Student: ApaG, a bacterial protein, offers a site where nonpolar side chains lie on exposed strands among charged ones. How does a binder cover the greasy parts while accommodating charges that would rather stay in water?

The target is: MSETLTRGVRIIVRPRYVPEQSDPAAGQYLFAYHITIRNEGEDTVQLLSRHWVITNGEGRIEEVRGPGVVGYQPVLKPGEEFQYTSACPLDTPVGTMHGEFQMILPATGEGFDARINPFRLAVPGILN

The starting minibinder, 63 residues long, is: NNMTIKEEIQQQVSQLKKELKQLERKIRAAKSGKLRRKYQKDYRGLYRAGAAAQRFLDSAERQ

Predicted starting complex, target first:
């Protein structure tokens, strides 16, 4: 689990291993991660883009940058939240993810990054 | 909330394909080598993420 707060934007990440959709014999490990993005601040904000850094158990790094999350660029008024689930396939039983969302205040045009602290992706009960 | 993990991955792959097409256009239109290499790096990362997700869908039981 990861939880961060940046300029009133709280980001909560709950990863889980999906054993029914994994094939360890083939080196295929599927992880789902559920994200809550909640505006606890006093200004309306909008998520514009995402940046992910994914590291597998052998230290191999992949970066993903793109607009929005799951096809949306949510606008969040004070007190509003957006939730989504996405998947991270790994070729090792452990890894990590971290990143940020590029946010904007639509009223002023000011941008800022909402940080996502590193979280672990790991098969339960199997040593990393 | 009502989506299965398979449906979530299907949506993810569909969205990544759209983003890849946008990057292909940006690569073609890039005015500098530095900008072009940046878009190519972004493209490779998205392509790999999409390929990994697509392999999951290909291994799923067809019904």
């Amino acid at each position: 689990m990861s939880e961060t707060l940046t300029r009133g934007v709280r980001i909560i990440v709950r990863p889980r291993y999906v054993p029914e959709q994994s094939d360890p014999a083939a080196g295929q490990y599927l992880f789902a991660y559920h994200i809550t993005i909640r505006n606890e601040g006093e200004d309306t904000v909008q998520l514009l883009s995402r940046h992910w850094v994914i590291t597998n158990g052998e230290g191999r790094i992949e970066e993903v940058r793109g607009p929005g999350v799951v096809g949306y660029q949510p606008v969040l008024k004070p007190g509003e939240e957006f939730q989504y689930t996405s998947a991270c396939p790994l070729d090792t039983p452990v890894g990590t993810m971290h990143g940020e969302f590029q946010m904007i205040l639509p009223a002023t045009g000011e941008g800022f990054d909402a940080r996502i602290n590193p979280f672990r992706l790991a098969v339960p009960g199997i040593l990393n | 909330n009502n989506m299965t993990i398979k449906e979530e991955i299907q949506q993810q792959v569909s969205q990544l394909k759209k983003e890849l097409k946008q990057l292909e256009r940006k690569i073609r239109a890039a005015k500098s080598g530095k900008l072009r290499r940046k878009y190519q790096k972004d493209y490779r990362g998205l392509y790999r993420a999409g390929a990994a997700a697509q392999r999951f869908l290909d291994s799923a039981e067809r019904q």

Tutor: This binder meets the site with two helices. The structures are computed rather than measured, so read every effect on binding as a prediction.

Student: Binder A53, in helix 2, only grazes target P89. Quick sanity check on A53R: gain, loss, or wash?

Tutor: A large predicted loss. No reliable bound arrangement emerges, perhaps because a long, charged side chain is hard to accommodate beside proline's nonpolar ring. The start remains our working design, the one each new mutation builds on.

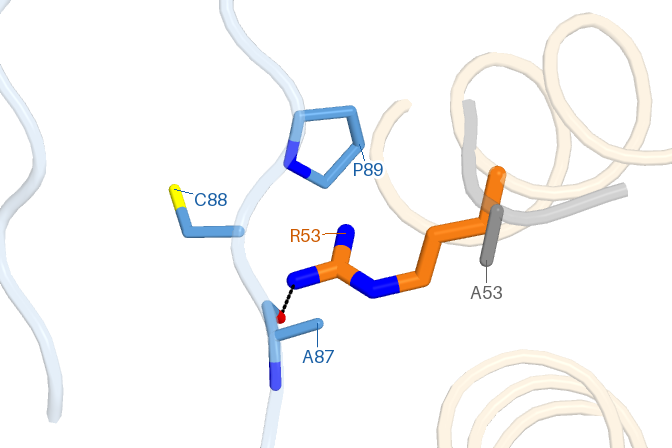
Binder A53R near target A87, C88 and P89, with the old side chain gray, the new one orange and target residues blue. These views use one predicted model apiece and draw its polar contacts as dashes; the text counts only contacts that most of the models share.

Student: Binder F56, also in helix 2, rests against target Q21 and L30. Does F56R make this a better binder?

Tutor: No, a far worse one is predicted, with no convincing placement on the target. Arginine probably cannot replace the nonpolar cover that the phenyl ring gives L30.

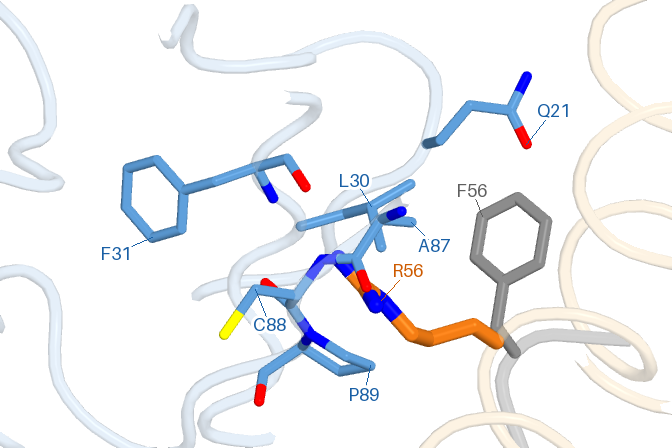
Binder F56R, overlaid on the earlier design's pose, near target Q21, L30, A87 and P89.

Student: Threonine would put a small, uncharged group by those same target residues. Does the F56T variant retain less affinity than the working design?

Tutor: Yes, it is predicted to retain much less, and its docking is uncertain. Charge alone therefore can't explain both results; losing the broad ring is the likelier common cause.

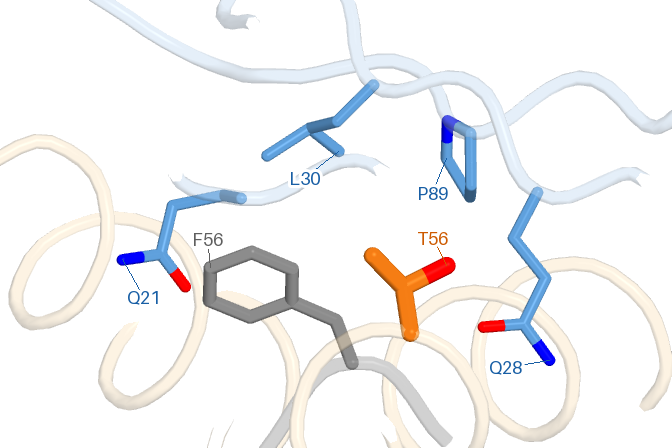
Binder F56T beside target Q21, Q28, L30 and P89.

Student: Binder L16 in helix 1 brushes target R50, while binder G45 in helix 2 skims target E63 and V64. Should L16E/G45V go into the affinity-maturation round?

Tutor: No; it seems to undermine binding severely, leaving no dependable modelled complex. Valine may crowd a close approach that glycine allows, or glutamate may disturb the binder's own packing. The two effects can't be separated here.

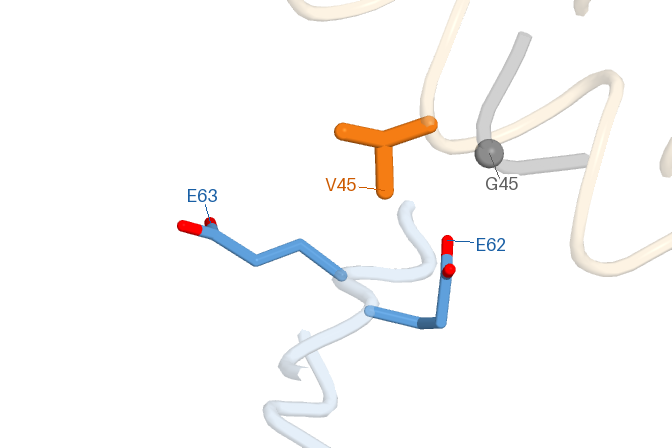
Binder G45V beside target E62 and E63.

Student: Back to binder A53 and its faint contact with target P89. Is A53L a gain, a loss, or a wash?

Tutor: A predicted gain, so A53L enters the working design. Leucine settles against P89, plausibly filling nonpolar space that alanine leaves open, without arginine's charge. Binder I5, Q12 and F56 also gain packing with target V18, A87 and Y29, respectively, although binder K41 loses its salt bridge to target E63.

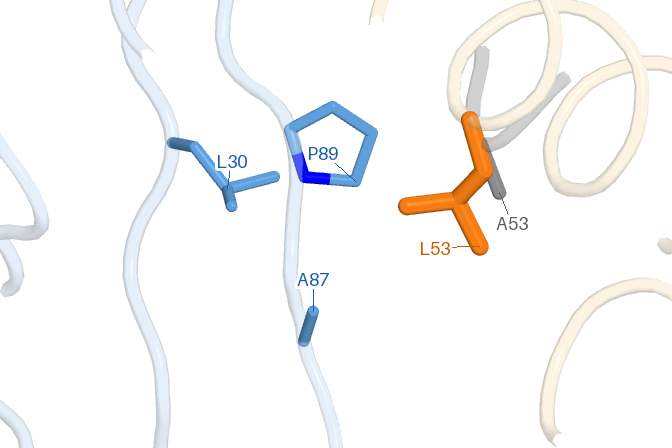
Binder A53L among target L30, A87 and P89.

Student: Binder R48, in helix 2, forms a salt bridge with target E62. Does R48M improve the binder?

Tutor: No, predicted binding is far worse, and the binder has no well-defined position. Methionine is long and flexible too, but neutral, which suggests that the positive charge facing E62 matters.

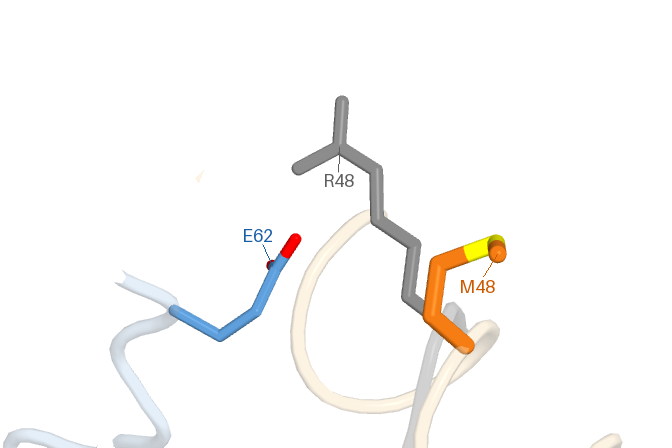
Binder R48M opposite target E62.

Student: Binder E19, in helix 1, makes a salt bridge with target R50 and leans on P67. Binder F56 now touches target Q28, Y29, L30 and P89. Does E19D/F56V retain less affinity than the working design?

Tutor: Yes, far less is expected, and no trustworthy complex appears. Both side chains shrink: aspartate may fall short of R50, and valine covers less surface than the ring. That fits the other mutations at binder position 56, but leaves the share of E19D unknown.

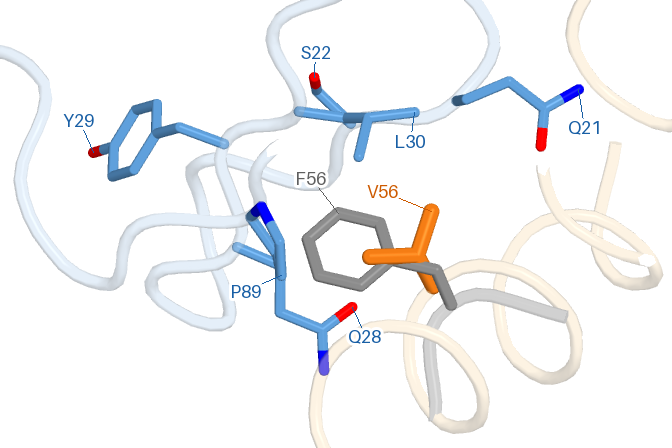
Binder F56V near target Q21, Q28, Y29, L30 and P89.

Student: Binder D42, in helix 2, lies against target R65. Should D42S go into affinity maturation?

Tutor: No; it seems to undermine predicted binding badly, and the placement becomes unreliable. Although the modelled contact is packing rather than a salt bridge, aspartate's negative charge may suit the nearby arginine in a way neutral serine cannot.

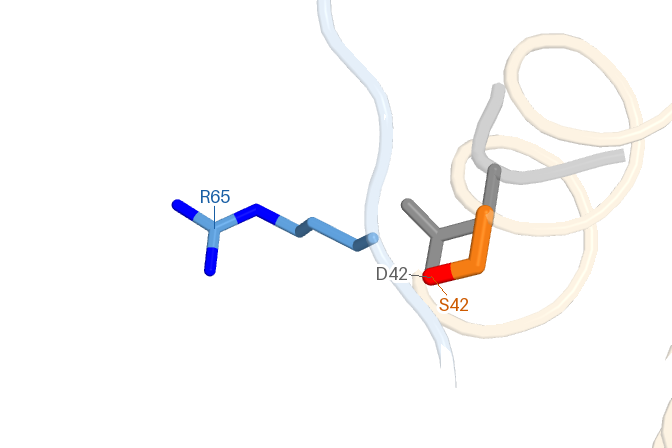
Binder D42S next to target R65.

Student: Binder I5, early in helix 1, touches target V18. Quick check on I5L: gain, loss, or wash?

Tutor: A predicted loss. Leucine reaches target V18 and A32, and binder Q12 and L53 gain packing with target S86 and A87, respectively. However, binder I9 leaves target L30, and Q12 loses its packing with A87. Moving the side chain's branch point may shift the helix into a poorer fit.

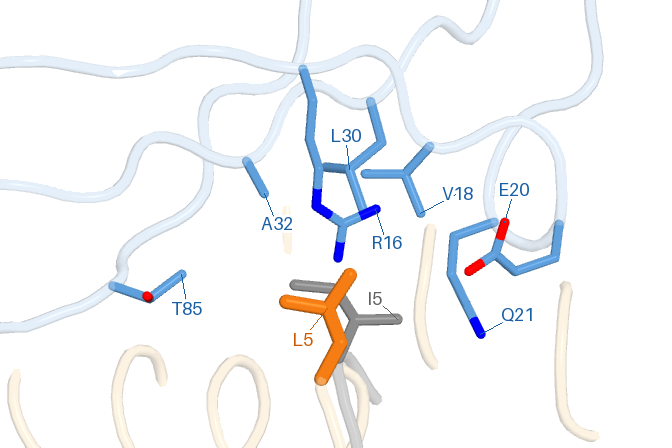
Binder I5L near target V18, Q21, L30 and A32.

Student: Binder A52, in helix 2, sits against target P89. Does A52L make a better binder?

Tutor: No, a much worse one by prediction, without a credible bound pose. Alanine already reaches the proline, so leucine probably has too little room.

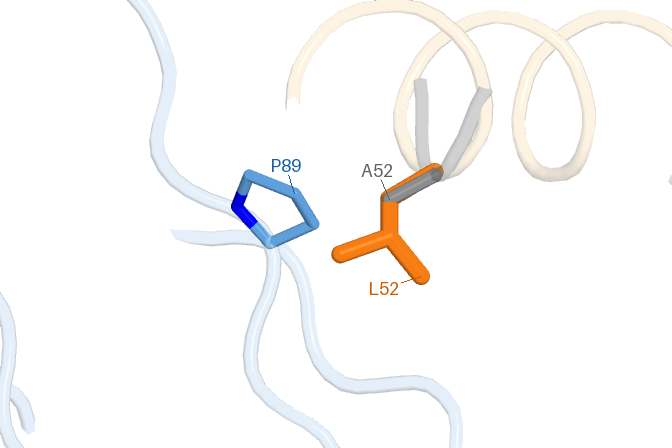
Binder A52L beside target P89.

Student: Binder Q12, in helix 1, hydrogen-bonds to target S86 and the backbone of A87, and also packs against A87. Does Q12M retain less affinity than the working design?

Tutor: Yes, its predicted affinity is much lower, and how it would dock is unclear. Methionine has similar reach but lacks the amide, so it probably leaves the target's polar groups without a partner.

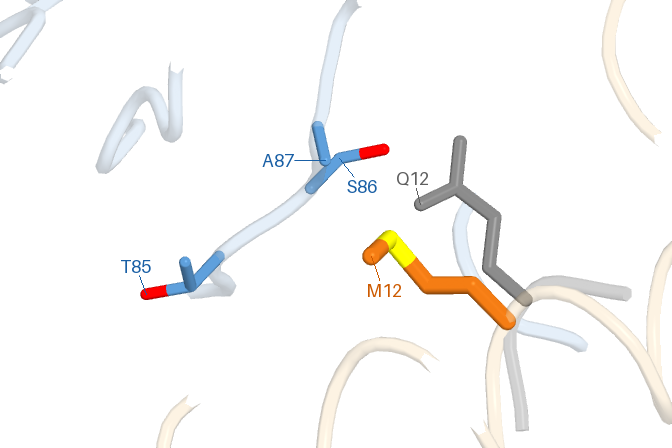
Binder Q12M alongside target T85, S86 and A87.

Student: Binder A49, in helix 2, hardly reaches target V64. Should A49H go into the maturation round?

Tutor: Yes; it seems to boost predicted binding, and joins A53L in the working design. Histidine contacts target V64, C88 and P89, so its ring may span a gap between strands. Binder I5 also picks up target A32, and binder L53 picks up target A87.

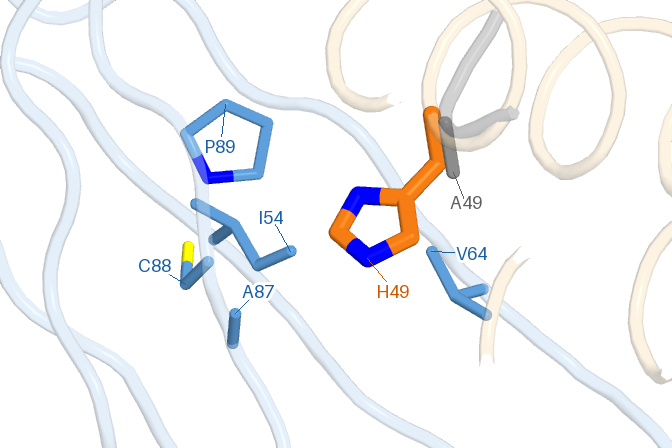
Binder A49H among target I54, V64, A87, C88 and P89.

Student: So binder L53 now nestles against target A87 and P89. What about L53F: gain, loss, or wash?

Tutor: A large computed loss. Phenylalanine keeps both contacts, but binder I5 loses target A32 and binder I9 loses target A87. The rigid, bulkier ring may prop helix 1 away, suggesting that this position has a size limit.

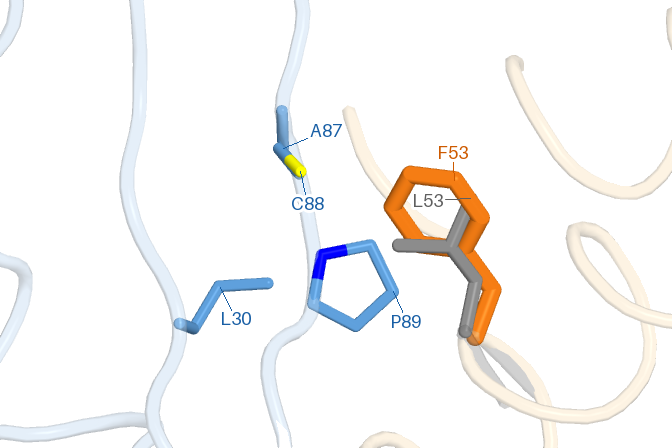
Binder L53F beside target L30, A87, C88 and P89.

Student: Binder L16 has just a glancing contact with target R50, as does binder S59, late in helix 2, with target Q28. Does L16I/S59K make this a better binder?

Tutor: Yes, it is predicted to, and both mutations join the working design. Binder I16 makes no consistent target contact, while K59 lies against target D23 and forms a salt bridge with it. That charge pair is a plausible explanation, but neither mutation appears alone, and isoleucine could help within the binder.

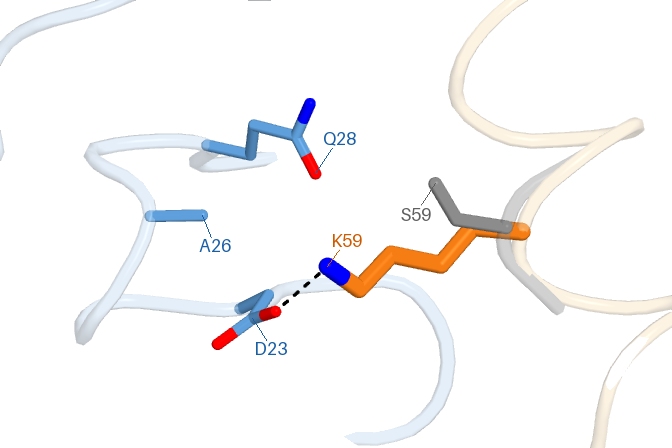
Binder S59K near target D23, A26 and Q28.

Student: Binder Q12 now packs against target S86 and hydrogen-bonds to the A87 backbone. Binder L46, in helix 2, lightly skirts target R50, E63, V64 and R65. Does Q12A/L46I retain less affinity than the working design?

Tutor: Yes, it is expected to retain less. Binder I46 rests on target R65, but binder A12 scarcely reaches target S86, and binder I9 loses target A87. The missing hydrogen bond is a reasonable suspect, consistent with Q12M, though L46I may contribute.

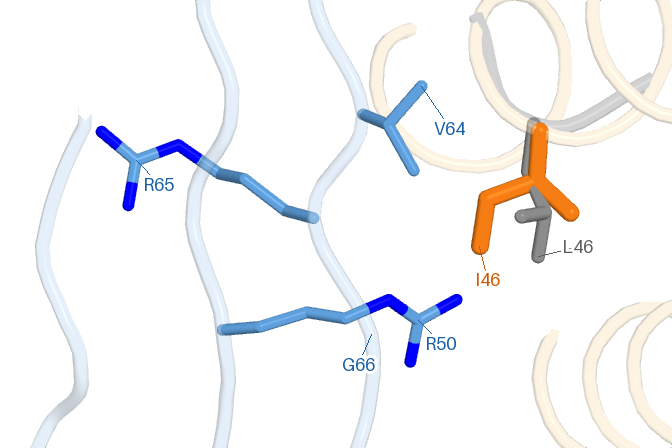
Binder L46I near target R50, V64, R65 and G66.

Student: Binder L53 covers target A87 and P89, and binder K59 pairs with target D23. Should L53R/K59I go into affinity maturation?

Tutor: No; it seems to weaken predicted binding greatly, with no settled complex. It puts charge at a nonpolar patch and removes the charge facing D23. Either could hurt, and the first echoes A53R.

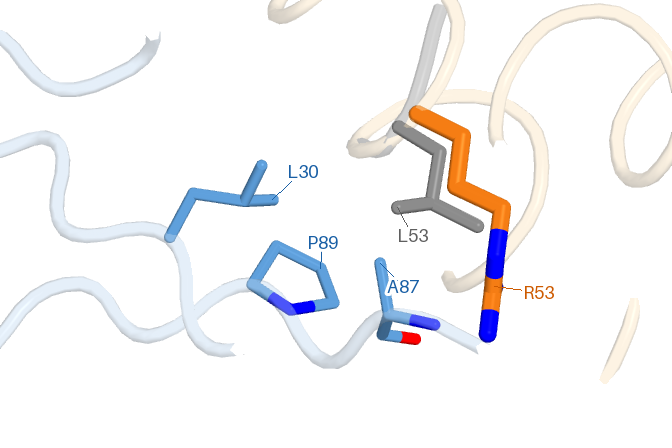
Binder L53R, overlaid on the earlier design's pose, near target L30, A87 and P89.

Student: Take binder L46, loosely touching target R50 and E63 through R65, together with binder L53 on target A87 and P89. Is L46P/L53H a gain, a loss, or a wash?

Tutor: A large predicted loss, with the binder's position unresolved. Proline lacks the backbone hydrogen needed for helical bonding and may distort helix 2, while histidine's polar ring may fit poorly in leucine's place. Neither can be blamed alone.

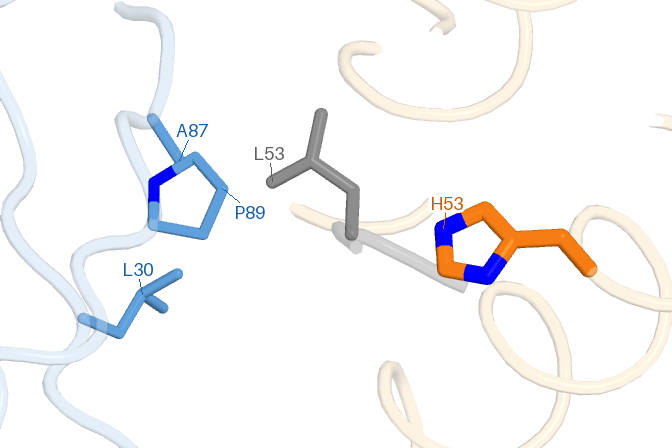
Binder L53H, overlaid on the earlier design's pose, near target L30, A87 and P89.

Student: Which design comes out best overall?

Tutor: The one carrying L16I/A49H/A53L/S59K. It is predicted to bind far better than the start, with a confidently modelled interface.

Its sequence is: NNMTIKEEIQQQVSQIKKELKQLERKIRAAKSGKLRRKYQKDYRGLYRHGAALQRFLDKAERQ

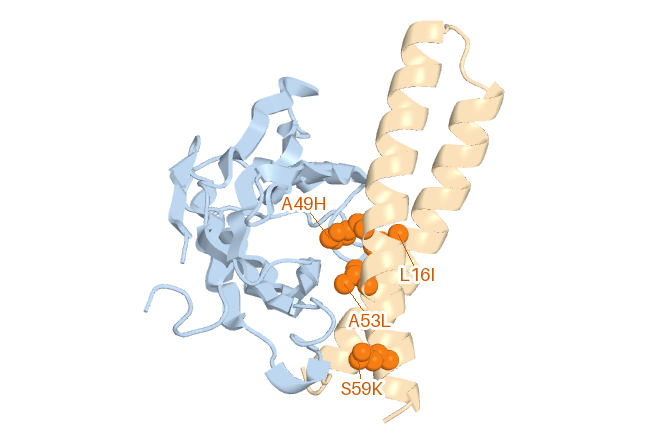
The whole final complex, with the target pale blue, the binder pale orange and side chains that differ from the start as orange spheres.

Student: What does this target want from a binder?

Tutor: The predictions favor closely fitted packing around target L30, A87 and P89. On binder helix 2, that means histidine at 49, small alanine at 52, medium-sized aliphatic leucine at 53 and a broad phenyl ring at 56. On helix 1, I5 and I9 extend the nonpolar cover, while Q12 offers an amide to the target backbone.

Around that center, they favor complementary charges: binder R48 facing target E62 and binder D42 near target R65. Binder E19 with target R50 and binder K59 with target D23 fit the pattern, though their evidence comes from paired mutations.

They argue against arginine at binder positions 53 or 56, extra bulk at 52, a ring at 53, a small residue at 56, leucine at 5, and removing the amide at 12 or the charges at 42 and 48. Valine at 45 and proline at 46 are suspect, with less certainty. Added bulk appears useful only where there is space to fill and the chemistry matches.